Target, a YlxR family protein from Leptolyngbyales: MKPNLRCCVSCRKIADKEDFWRIVRVYSTRTVQLDHGMGRSAYLCPTAACLQAAQKKNRLARALRVTVPETLYQVLWQRLAEDSASPRTPDPDATFPSSQASPPVQGLG

Starting antibody Fv, with the heavy chain (HC) and light chain (LC) each numbered sequentially: VH: QVQLQQSGPGLVKPSQTLSLTCGISGDSISDTFLFWNWLRQSPSRGLEWLGRTYYSTKWQNDYAVSMKSRITINPDTSRNQFSLQLNSVTPEDTAVYYCARMDLDDDDDFTLGLDVWGRGTLVTVSS VL: QSVLTQPPSASGTPGQRVTISCSGSSSNIGNFDVNWYQQVPGKPPKLLIYYNDKRASGVSDRFSGSKSGTSASLAISGLQSEDEADYYCEAPDLSAGSMVFGGGTKLTVL

A model of the two together, with the target as the first chain:
């Protein structure tokens, strides 16, 4: 059995925790942050379908037992846009407005 | 109305490859919110999830850890179907095989379950 | 052996309330949501309950689910003859690295 497995809150994929975004409710402050911290954690595939499902149905809030701010979702959508905007030359002007779902990713899959 | 139609041989000899196909009507196999699963059921082991295929910027597969060395699931977008290949079968692989859908974007609630199933295909592995 | 343990059988008379248990661990039910499936003989499984306690579309409100600690329970109130079927619980399991099912409970309506 492989250590460090986690489960995506949206699609139930089980994989190494490094395959997921980690969202942390920090123990001492009960605030939510990305990637680092000590506290209760939720894991999410870095895909548009899983992010949209988590946002629409509040799956991160359910897993973390705390309200998740809309700005956290905006940051994750921006990560998707930046990851998909690396064909051969990065586009330094690519940005996504707050709370907007990422545009479809062209030809990367 | 979504339907899954299974086909494939019901008898396979030991050491050969089991091959099944699941056709999809009412959905596109490339829909990024849909996950296309294979499962099996036998009296000795009950229900087992084997793996799935889905499109997320590219085609992806998730396989049960116990099955990874023998299993391949492939989409066929031109025929709107997906296949199961299980290599080096033994009589312990005798089971009813099912294909099933998971939908992340249900209008009422996102389900974490398998909401549409094929009718099942009995595959017997025997000399 | 199933990672999720269910009684192999259960029974009741019409109108009764019956419960079916599903016992797991922290690697599955303790941390993840449970689904329930009904399987009428000769047919594929049908999703009944998801998210521990939500009914799938078209499922009678006689069916309800709950979860406490590392155990889940399916309850059927107002038992009817068409409820005679096999019932399976299901959850992700980090130890197996897979979605896993209980061994199933055959419900007989007497």
């Amino acid at each position: 059995m492989k250590p460090n497995l986690r489960c995506c809150v949206s699609c139930r994929k089980i994989a190494d925790k490094e395959d997921f975004w980690r969202i942390v409710r920090v123990y001492s402050t009960r605030t939510v942050q990305l990637d680092h911290g000590m506290g209760r954690s939720a894991y999410l595939c870095p895909t548009a379908a899983c992010l949209q499902a988590a946002q629409k149905k509040n799956r991160l809030a359910r897993a973390l037992r705390v309200t998740v701010p809309e700005t956290l979702y905006q940051v994750l959508w921006q990560r998707l846009a930046e990851d998909s905007a690396s064909p051969r030359t990065p586009d330094p002007d690519a940005t996504f407005p707050s709370s907007q779902a990422s545009p479809p990713v062209q030809g990367l899959g | 109305q979504v339907q899954l139609q299974q086909s494939g041989p019901g008898l396979v000899k030991p050491s050969q490859t089991l091959s099944l196909t699941c056709g999809i009507s009412g959905d596109s196999i490339s829909d990024t919110f849909l996950f296309w699963n294979w499962l099996r059921q036998s009296p000795s082991r009950g229900l087992e999830w084997l793996g799935r295929t889905y499109y997320s910027t590219k085609w992806q597969n998730d396989y049960a850890v116990s099955m990874k060395s023998r299993i391949t699931i492939n989409p066929d977008t031109s025929r709107n179907q997906f296949s199961l290949q299980l290599n080096s079968v033994t009589p312990e692989d005798t089971a009813v095989y099912y294909c099933a859908r998971m939908d992340l974007d249900d209008d009422d609630d996102f389900t974490l379950g398998l909401d549409v199933w094929g009718r099942g295909t009995l595959v017997t592995v025997s000399s | 052996q199933s990672v999720l343990t269910q009684p192999p059988s259960a029974s009741g008379t019409p109108g009764q309330r019956v419960t079916i248990s599903c016992s797991g661990s922290s690697s599955n039910i303790g941390n993840f949501d449970v689904n329930w499936y009904q399987q009428v003989p000769g047919k594929p499984p049908k999703l009944l309950i998801y998210y521990n306690d939500k009914r799938a579309s078209g499922v009678s409100d006689r069916f309800s689910g709950s979860k406490s600690g590392t155990s889940a329970s399916l309850a059927i109130s107002g038992l009817q003859s068409e409820d005679e079927a096999d019932y399976y619980c299901e959850a992700p399991d980090l130890s197996a690295g897979s979605m896993v099912f209980g061994g199933g409970t055959k419900l007989t309506v007497l």

All structures and outcomes described here came from computational prediction, and no affinity was measured.

## Step 1: HC 104, LC 52 and LC 95

HC L104F, LC N52D and LC S95R were introduced into the starting design, which served as the baseline. In CDR-H3, HC L104 lay against target C11 and A49. LC N52 grazed target R62, and LC S95 had no consistent partner.

The modelled interaction became weaker, and the baseline was kept. HC F104 reached target S10, A49, C50 and A53, and LC D52 formed a salt bridge with target R62, while LC R95 remained unengaged. However, HC F33 lost its hold on target A49 and Q52, and HC L112 lost a backbone hydrogen bond to target R12. The larger ring may have displaced its neighbors, offsetting the new contacts.

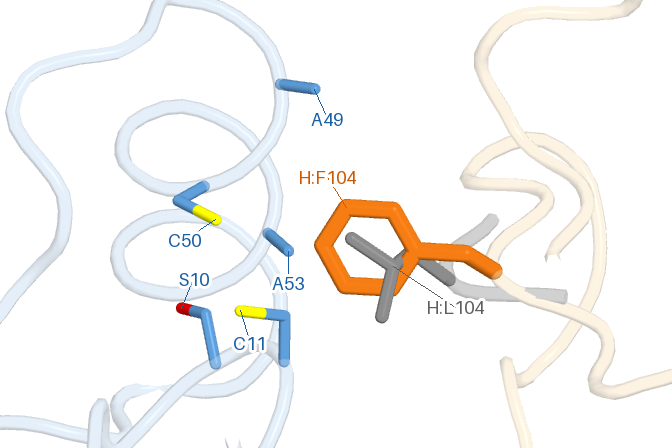
HC L104F is shown near target S10, C11, A49, C50 and A53, with the old side chain gray, the new one orange and target residues blue. The close-ups each come from a single predicted structure, whose polar contacts are dashed; the text counts only contacts that most of the models share.

## Step 2: HC 55, LC 51 and LC 92

This step combined HC Y55W, LC Y51N and LC P92L. HC Y55 made no lasting contact. LC Y51 hydrogen-bonded to target R59 and rested against R62, while LC P92 in CDR-L3 fitted against target C7 and R12.

The calculation strongly disfavored the variant and could not place it reliably on the target. Asparagine lacks tyrosine's reach and flat surface, and leucine lacks proline's backbone constraint, so either LC change could have been responsible.

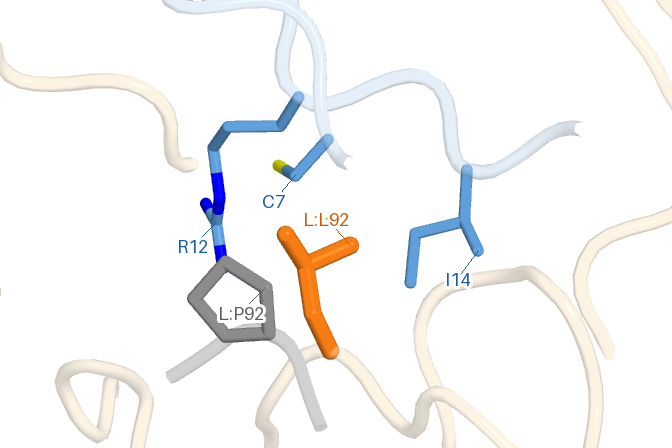
LC P92L is shown with target C7, R12 and I14.

## Step 3: HC 54, HC 105 and LC 90

The substitutions were HC Y54E, HC D105Y and LC E90Q. HC Y54 only brushed target K13, whereas HC D105 and LC E90 formed salt bridges with target K56 and R12, respectively.

Together they were predicted to be highly deleterious, and no dependable complex emerged. Neutralizing acidic partners of a basic surface was a plausible cause, as was the added bulk at HC 105.

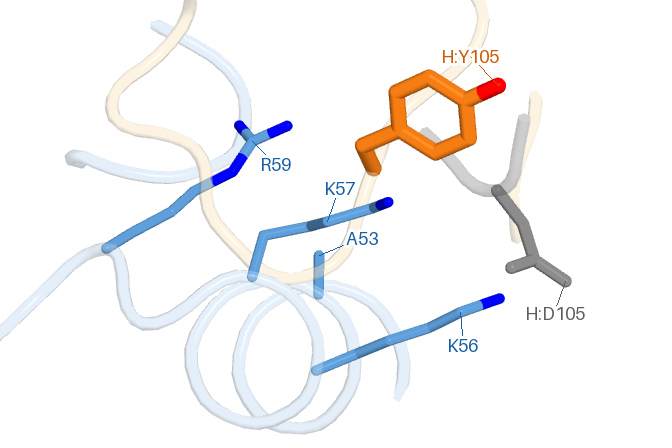
HC D105Y is overlaid on the baseline pose beside target A53, K56, K57 and R59.

## Step 4: HC 33, LC 90 and LC 98

HC F33G was paired with LC E90T and LC S98G. The ring of HC F33 in CDR-H1 covered the helical target residues A49 and Q52. LC E90 held target R12, and LC S98 lay at the edge of target I14.

The result was a weaker modelled interaction. HC G33 scarcely reached target A49, LC T90 had no partner, and LC G98 stayed marginal. The backbone hydrogen bond from HC L112 to target R12 also disappeared. HC L104 gained target S10 and A53, and HC D109 paired with target R59, but these gains apparently did not compensate. Both this step and step 3 had removed the charge at LC 90, suggesting that its salt bridge mattered.

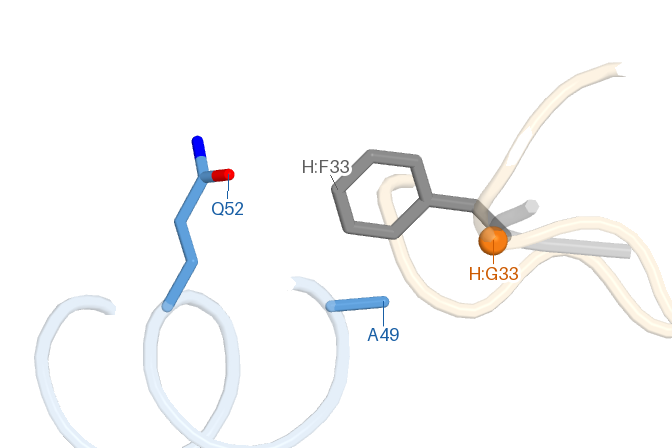
HC F33G is shown with target A49 and Q52.

## Step 5: LC 92 and LC 94

LC P92L and LC L94K both altered CDR-L3. The proline contacted target C7 and R12, and the leucine nestled among target L5, R6 and I14.

The predicted interaction was far weaker, with no credible binding orientation. LC P92L had now accompanied this result twice, consistent with a role for proline in shaping the loop. Placing lysine on a partly hydrophobic patch beside an arginine could also have contributed.

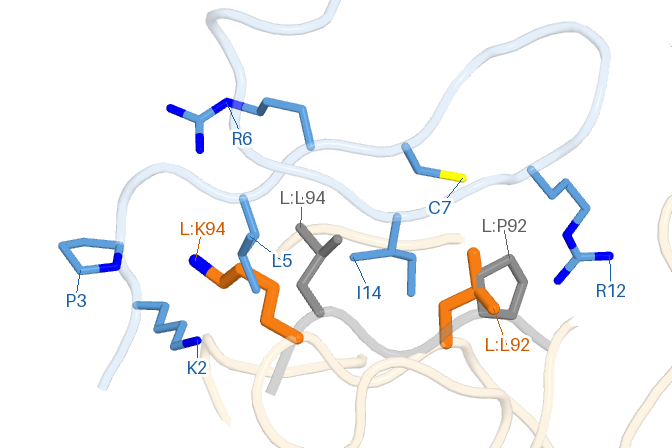
LC P92L and L94K are shown with target residues including L5, R6, C7, R12 and I14.

## Step 6: HC 56 and HC 58

In CDR-H2, HC S56A and HC K58L replaced a serine that lightly touched target T47 and a lysine with no regular contact.

The pair was predicted to be neutral, so the baseline stood. HC A56 settled against target T47, HC L58 remained free, and LC Y51 gained a hydrogen bond involving the backbone at target R62. This edge of the interface seemed to tolerate nonpolar residues without rewarding them.

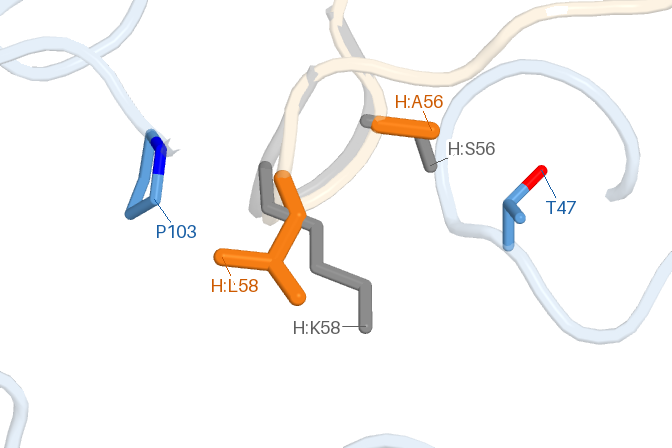
HC S56A and K58L are shown near target T47 and P103, with the earlier binder overlaid on the variant's pose.

## Step 7: HC 35 and HC 59

HC F35W enlarged a ring that sat against target C11, and HC W59N replaced a tryptophan with no persistent target contact.

This combination was heavily disfavored, and the calculation yielded no trustworthy pose. The indole may have been too large for the space beside target C11. Alternatively, HC W59 may have supported the antibody's own structure.

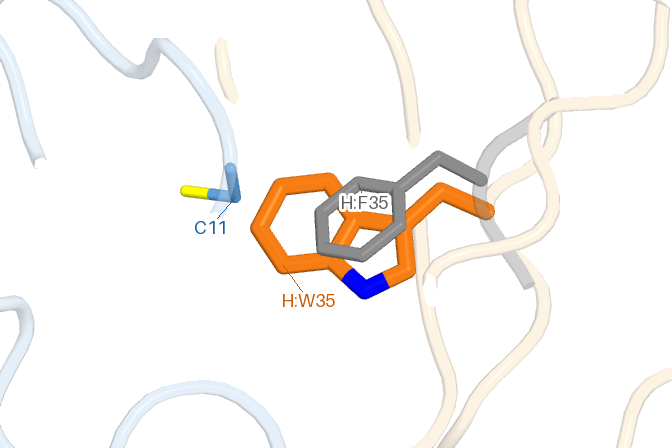
HC F35W is shown beside target C11.

## Step 8: HC 105, HC 109 and HC 112

CDR-H3 received HC D105S, HC D109E and HC L112S. The aspartates formed salt bridges with target K56 and K57, respectively. HC L112 touched target R12 and made a backbone hydrogen bond with it.

The modelled interaction became stronger, and this variant became the baseline. Neither HC S105 nor HC E109 kept a stable contact, and HC S112 still touched target R12 but without the hydrogen bond. LC Y51 shifted its packing from target R62 to R59. These contacts did not explain the gain. They did show that the HC D105 salt bridge was dispensable in this combination, making its loss a less likely explanation for step 3.

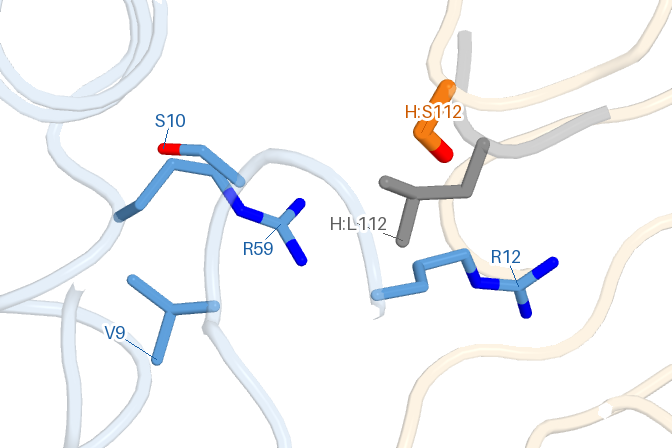
HC L112S is shown with target V9, S10, R12 and R59.

## Step 9: HC 105 and LC 32

HC S105Y changed the now unengaged serine, while LC F32N removed an aromatic ring from target C7.

The calculation predicted a severe penalty and left the binding mode unresolved. Losing the nonpolar cover over target C7 was one likely cause. Tyrosine at HC 105 had also appeared in step 3, however, so a large residue there might have disturbed CDR-H3.

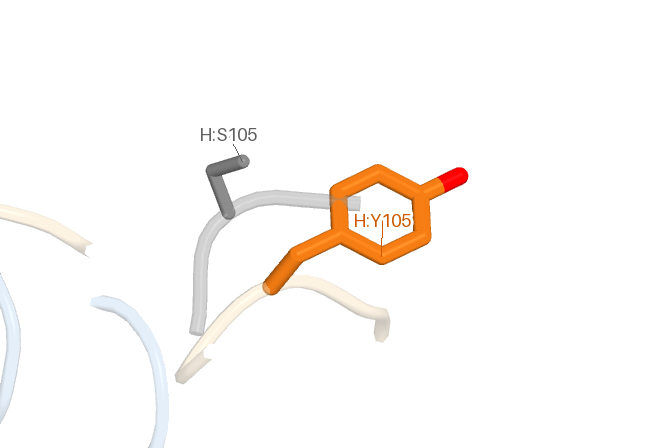
HC S105Y is overlaid on the baseline pose, with no target residue near enough to be drawn.

## Step 10: HC 31 and HC 110

HC D31N and HC F110Q came next. HC D31 had no steady partner, and HC F110 leaned against target K57.

The pair was predicted to be beneficial and was carried forward as the new baseline. HC N31 remained free, and HC Q110 only skimmed target K57 and R59. The gains appeared nearby: HC D108 made a backbone hydrogen bond with target K57, and HC S112 hydrogen-bonded to target R59 and the backbone of S10. Removing the ring may have let CDR-H3 settle into these polar contacts, although the two substitutions were not tested separately.

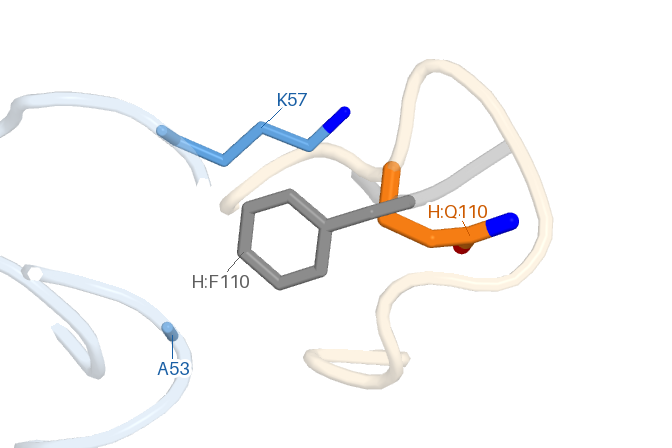
HC F110Q is shown with target A53 and K57.

## Step 11: LC 33 and LC 54

LC D33P was combined with LC K54E. LC D33 made a backbone hydrogen bond with target R12 and a salt bridge with R62, whereas LC K54 was not engaged.

The modelled interaction was essentially unchanged, and neither substitution was retained. LC P33 preserved the backbone bond, and LC E54 took over the salt bridge, so one acidic residue may have stood in for the other. The bond between HC D108 and target K57 was lost.

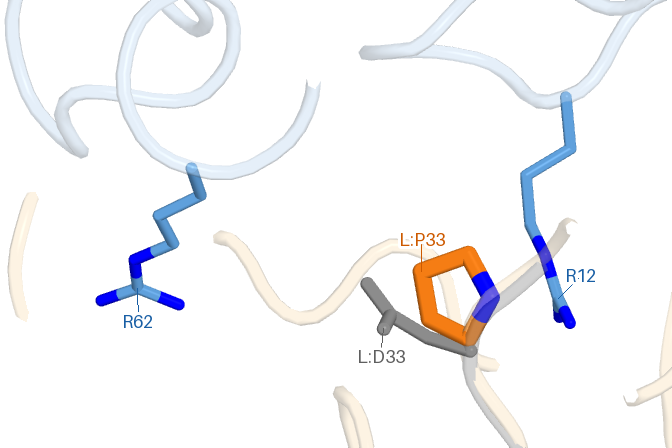
LC D33P is shown with target R12 and R62.

## Step 12: HC 33, HC 111 and LC 97

This variant carried HC F33L, HC T111Q and LC G97I. HC F33 covered target A49 and Q52. HC T111 made glancing contact with target R59, as LC G97 did with target L5 and I14.

A much weaker interaction was predicted. HC L33 kept only target A49, and HC Q111 had no partner. LC I97 pressed against target L5 and I14, and HC M102 gained target R12, but the hydrogen bonds acquired in step 10 all vanished. The extra packing may have come at the expense of CDR-H3 positioning.

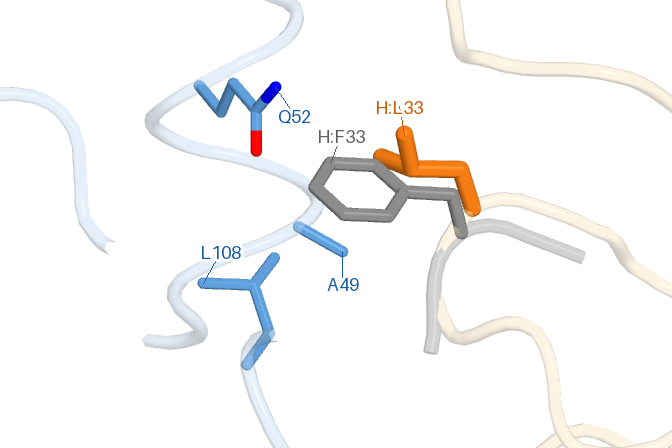
HC F33L is shown with target A49, Q52 and L108.

## Step 13: HC 56 and LC 94

HC S56N and LC L94K were tested together. In this baseline HC S56 rested on target T47, and LC L94 still occupied the patch formed by target L5, R6 and I14.

The calculation disfavored the pair. HC N56 maintained its contact, and HC Q110 gained a hydrogen bond to target R59. LC K94, however, lost the leucine's packing and brought a positive charge close to target R6, making it the more probable source of the penalty.

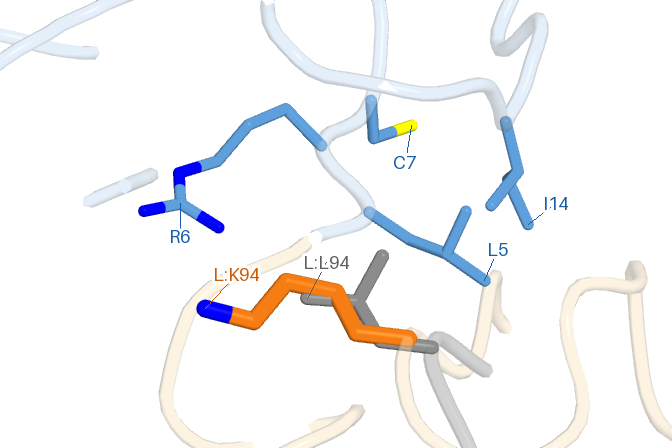
LC L94K is shown with target L5, R6, C7 and I14.

## Step 14: LC 33, LC 51 and LC 94

The LC received D33E, Y51V and L94K. LC D33 engaged target R12 and R62, LC Y51 packed and hydrogen-bonded with target R59 and R62, and LC L94 contacted target L5, R6 and I14.

The modelled interaction weakened. LC E33 preserved the aspartate's contacts, but LC V51 hardly reached target R62, and LC K94 again sat near the like charge of target R6. The hydrogen bonds from step 10 were also lost. Valine's short reach and lysine's charge were both plausible causes.

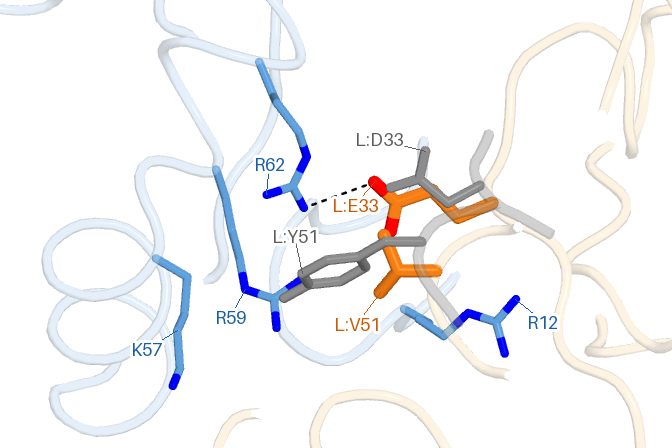
LC D33E and Y51V are shown with target R12, K57, R59 and R62.

## Step 15: HC 106, LC 33 and LC 34

HC D106K accompanied LC D33E and LC V34T. HC D106 lay against target K56 and formed a salt bridge with it. LC D33 engaged target R12 and R62, and LC V34 just reached target R12.

The predicted effect was neutral, leaving the baseline in place. HC K106 no longer contacted the target, LC E33 kept only the backbone bond to target R12, and LC T34 remained peripheral. The lost salt bridges apparently contributed little, perhaps because water competes effectively for exposed charges.

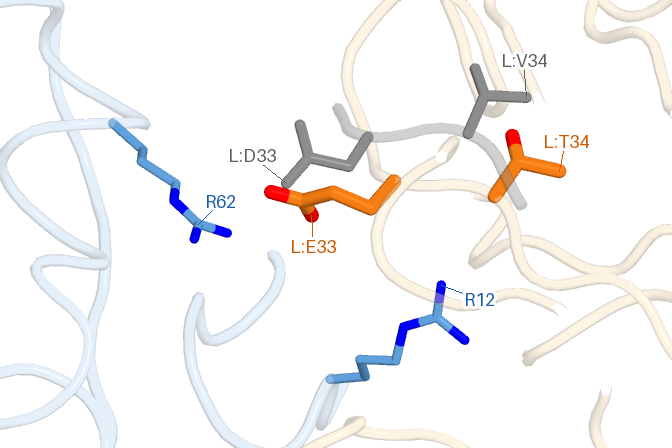
LC D33E and V34T are shown with target R12 and R62.

## Step 16: HC 33 and HC 35

HC F33A and HC F35Y altered the CDR-H1 rings that contacted target A49 and Q52, and target C11, respectively.

The calculation showed no clear preference, and the baseline was retained. HC A33 barely reached target A49, HC Y35 stayed against target C11, and HC D108 lost its bond to target K57. Unless the tyrosine compensated, the ring at HC 33 was not essential, which suggested that the accompanying substitutions contributed to the penalties in steps 4 and 12.

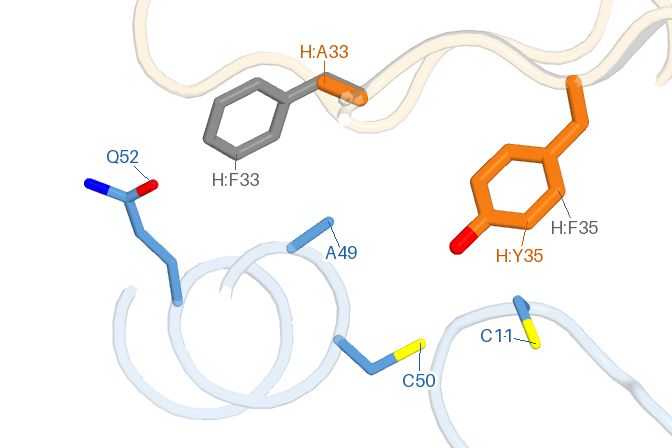
HC F33A and F35Y are shown with target C11, A49, C50 and Q52.

## The resulting design

The best design came from step 10 and carried HC D31N, D105S, D109E, F110Q and L112S with an unchanged LC. Its interface was modelled with confidence, and its predicted interaction was stronger than that of the starting design.

Final sequence: VH: QVQLQQSGPGLVKPSQTLSLTCGISGDSISNTFLFWNWLRQSPSRGLEWLGRTYYSTKWQNDYAVSMKSRITINPDTSRNQFSLQLNSVTPEDTAVYYCARMDLSDDDEQTSGLDVWGRGTLVTVSS VL: QSVLTQPPSASGTPGQRVTISCSGSSSNIGNFDVNWYQQVPGKPPKLLIYYNDKRASGVSDRFSGSKSGTSASLAISGLQSEDEADYYCEAPDLSAGSMVFGGGTKLTVL

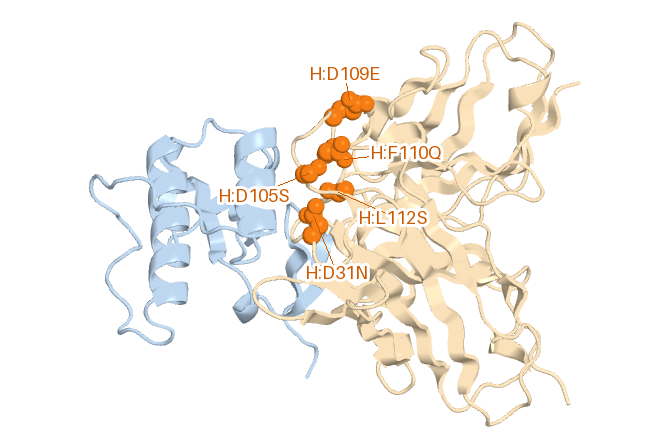
The final complex is shown with the target pale blue, the binder pale orange and the side chains that differ from the start as orange spheres.

Because substitutions were always combined, preferences at single positions remained inferences. The predictions favored nonpolar cover for the target's cysteine-bearing segment: LC F32 and P92 against target C7, and HC L104 with phenylalanine or tyrosine at HC 35 against target C11. They also favored hydrophobic LC L94 on target L5, R6 and I14, acidic LC E90 opposite target R12, and LC Y51 across target R59 and R62. In CDR-H3, the favored combinations had serine at HC 105 and 112 and glutamine at HC 110, with HC S112 hydrogen-bonding to target S10 and R59. The salt bridges to target K56, K57 and R62 appeared more negotiable.

The calculations argued against lysine at LC 94, leucine at LC 92, loss of the charge at LC 90, and removal of the rings at LC 32 or 51. Added bulk at HC 104 or 105 and tryptophan at HC 35 likewise appeared only in disfavored variants. Overall, the predictions favored a binder that preserved the close fit around target C7, C11 and R12 and met the neighboring basic helix with polar CDR-H3 residues.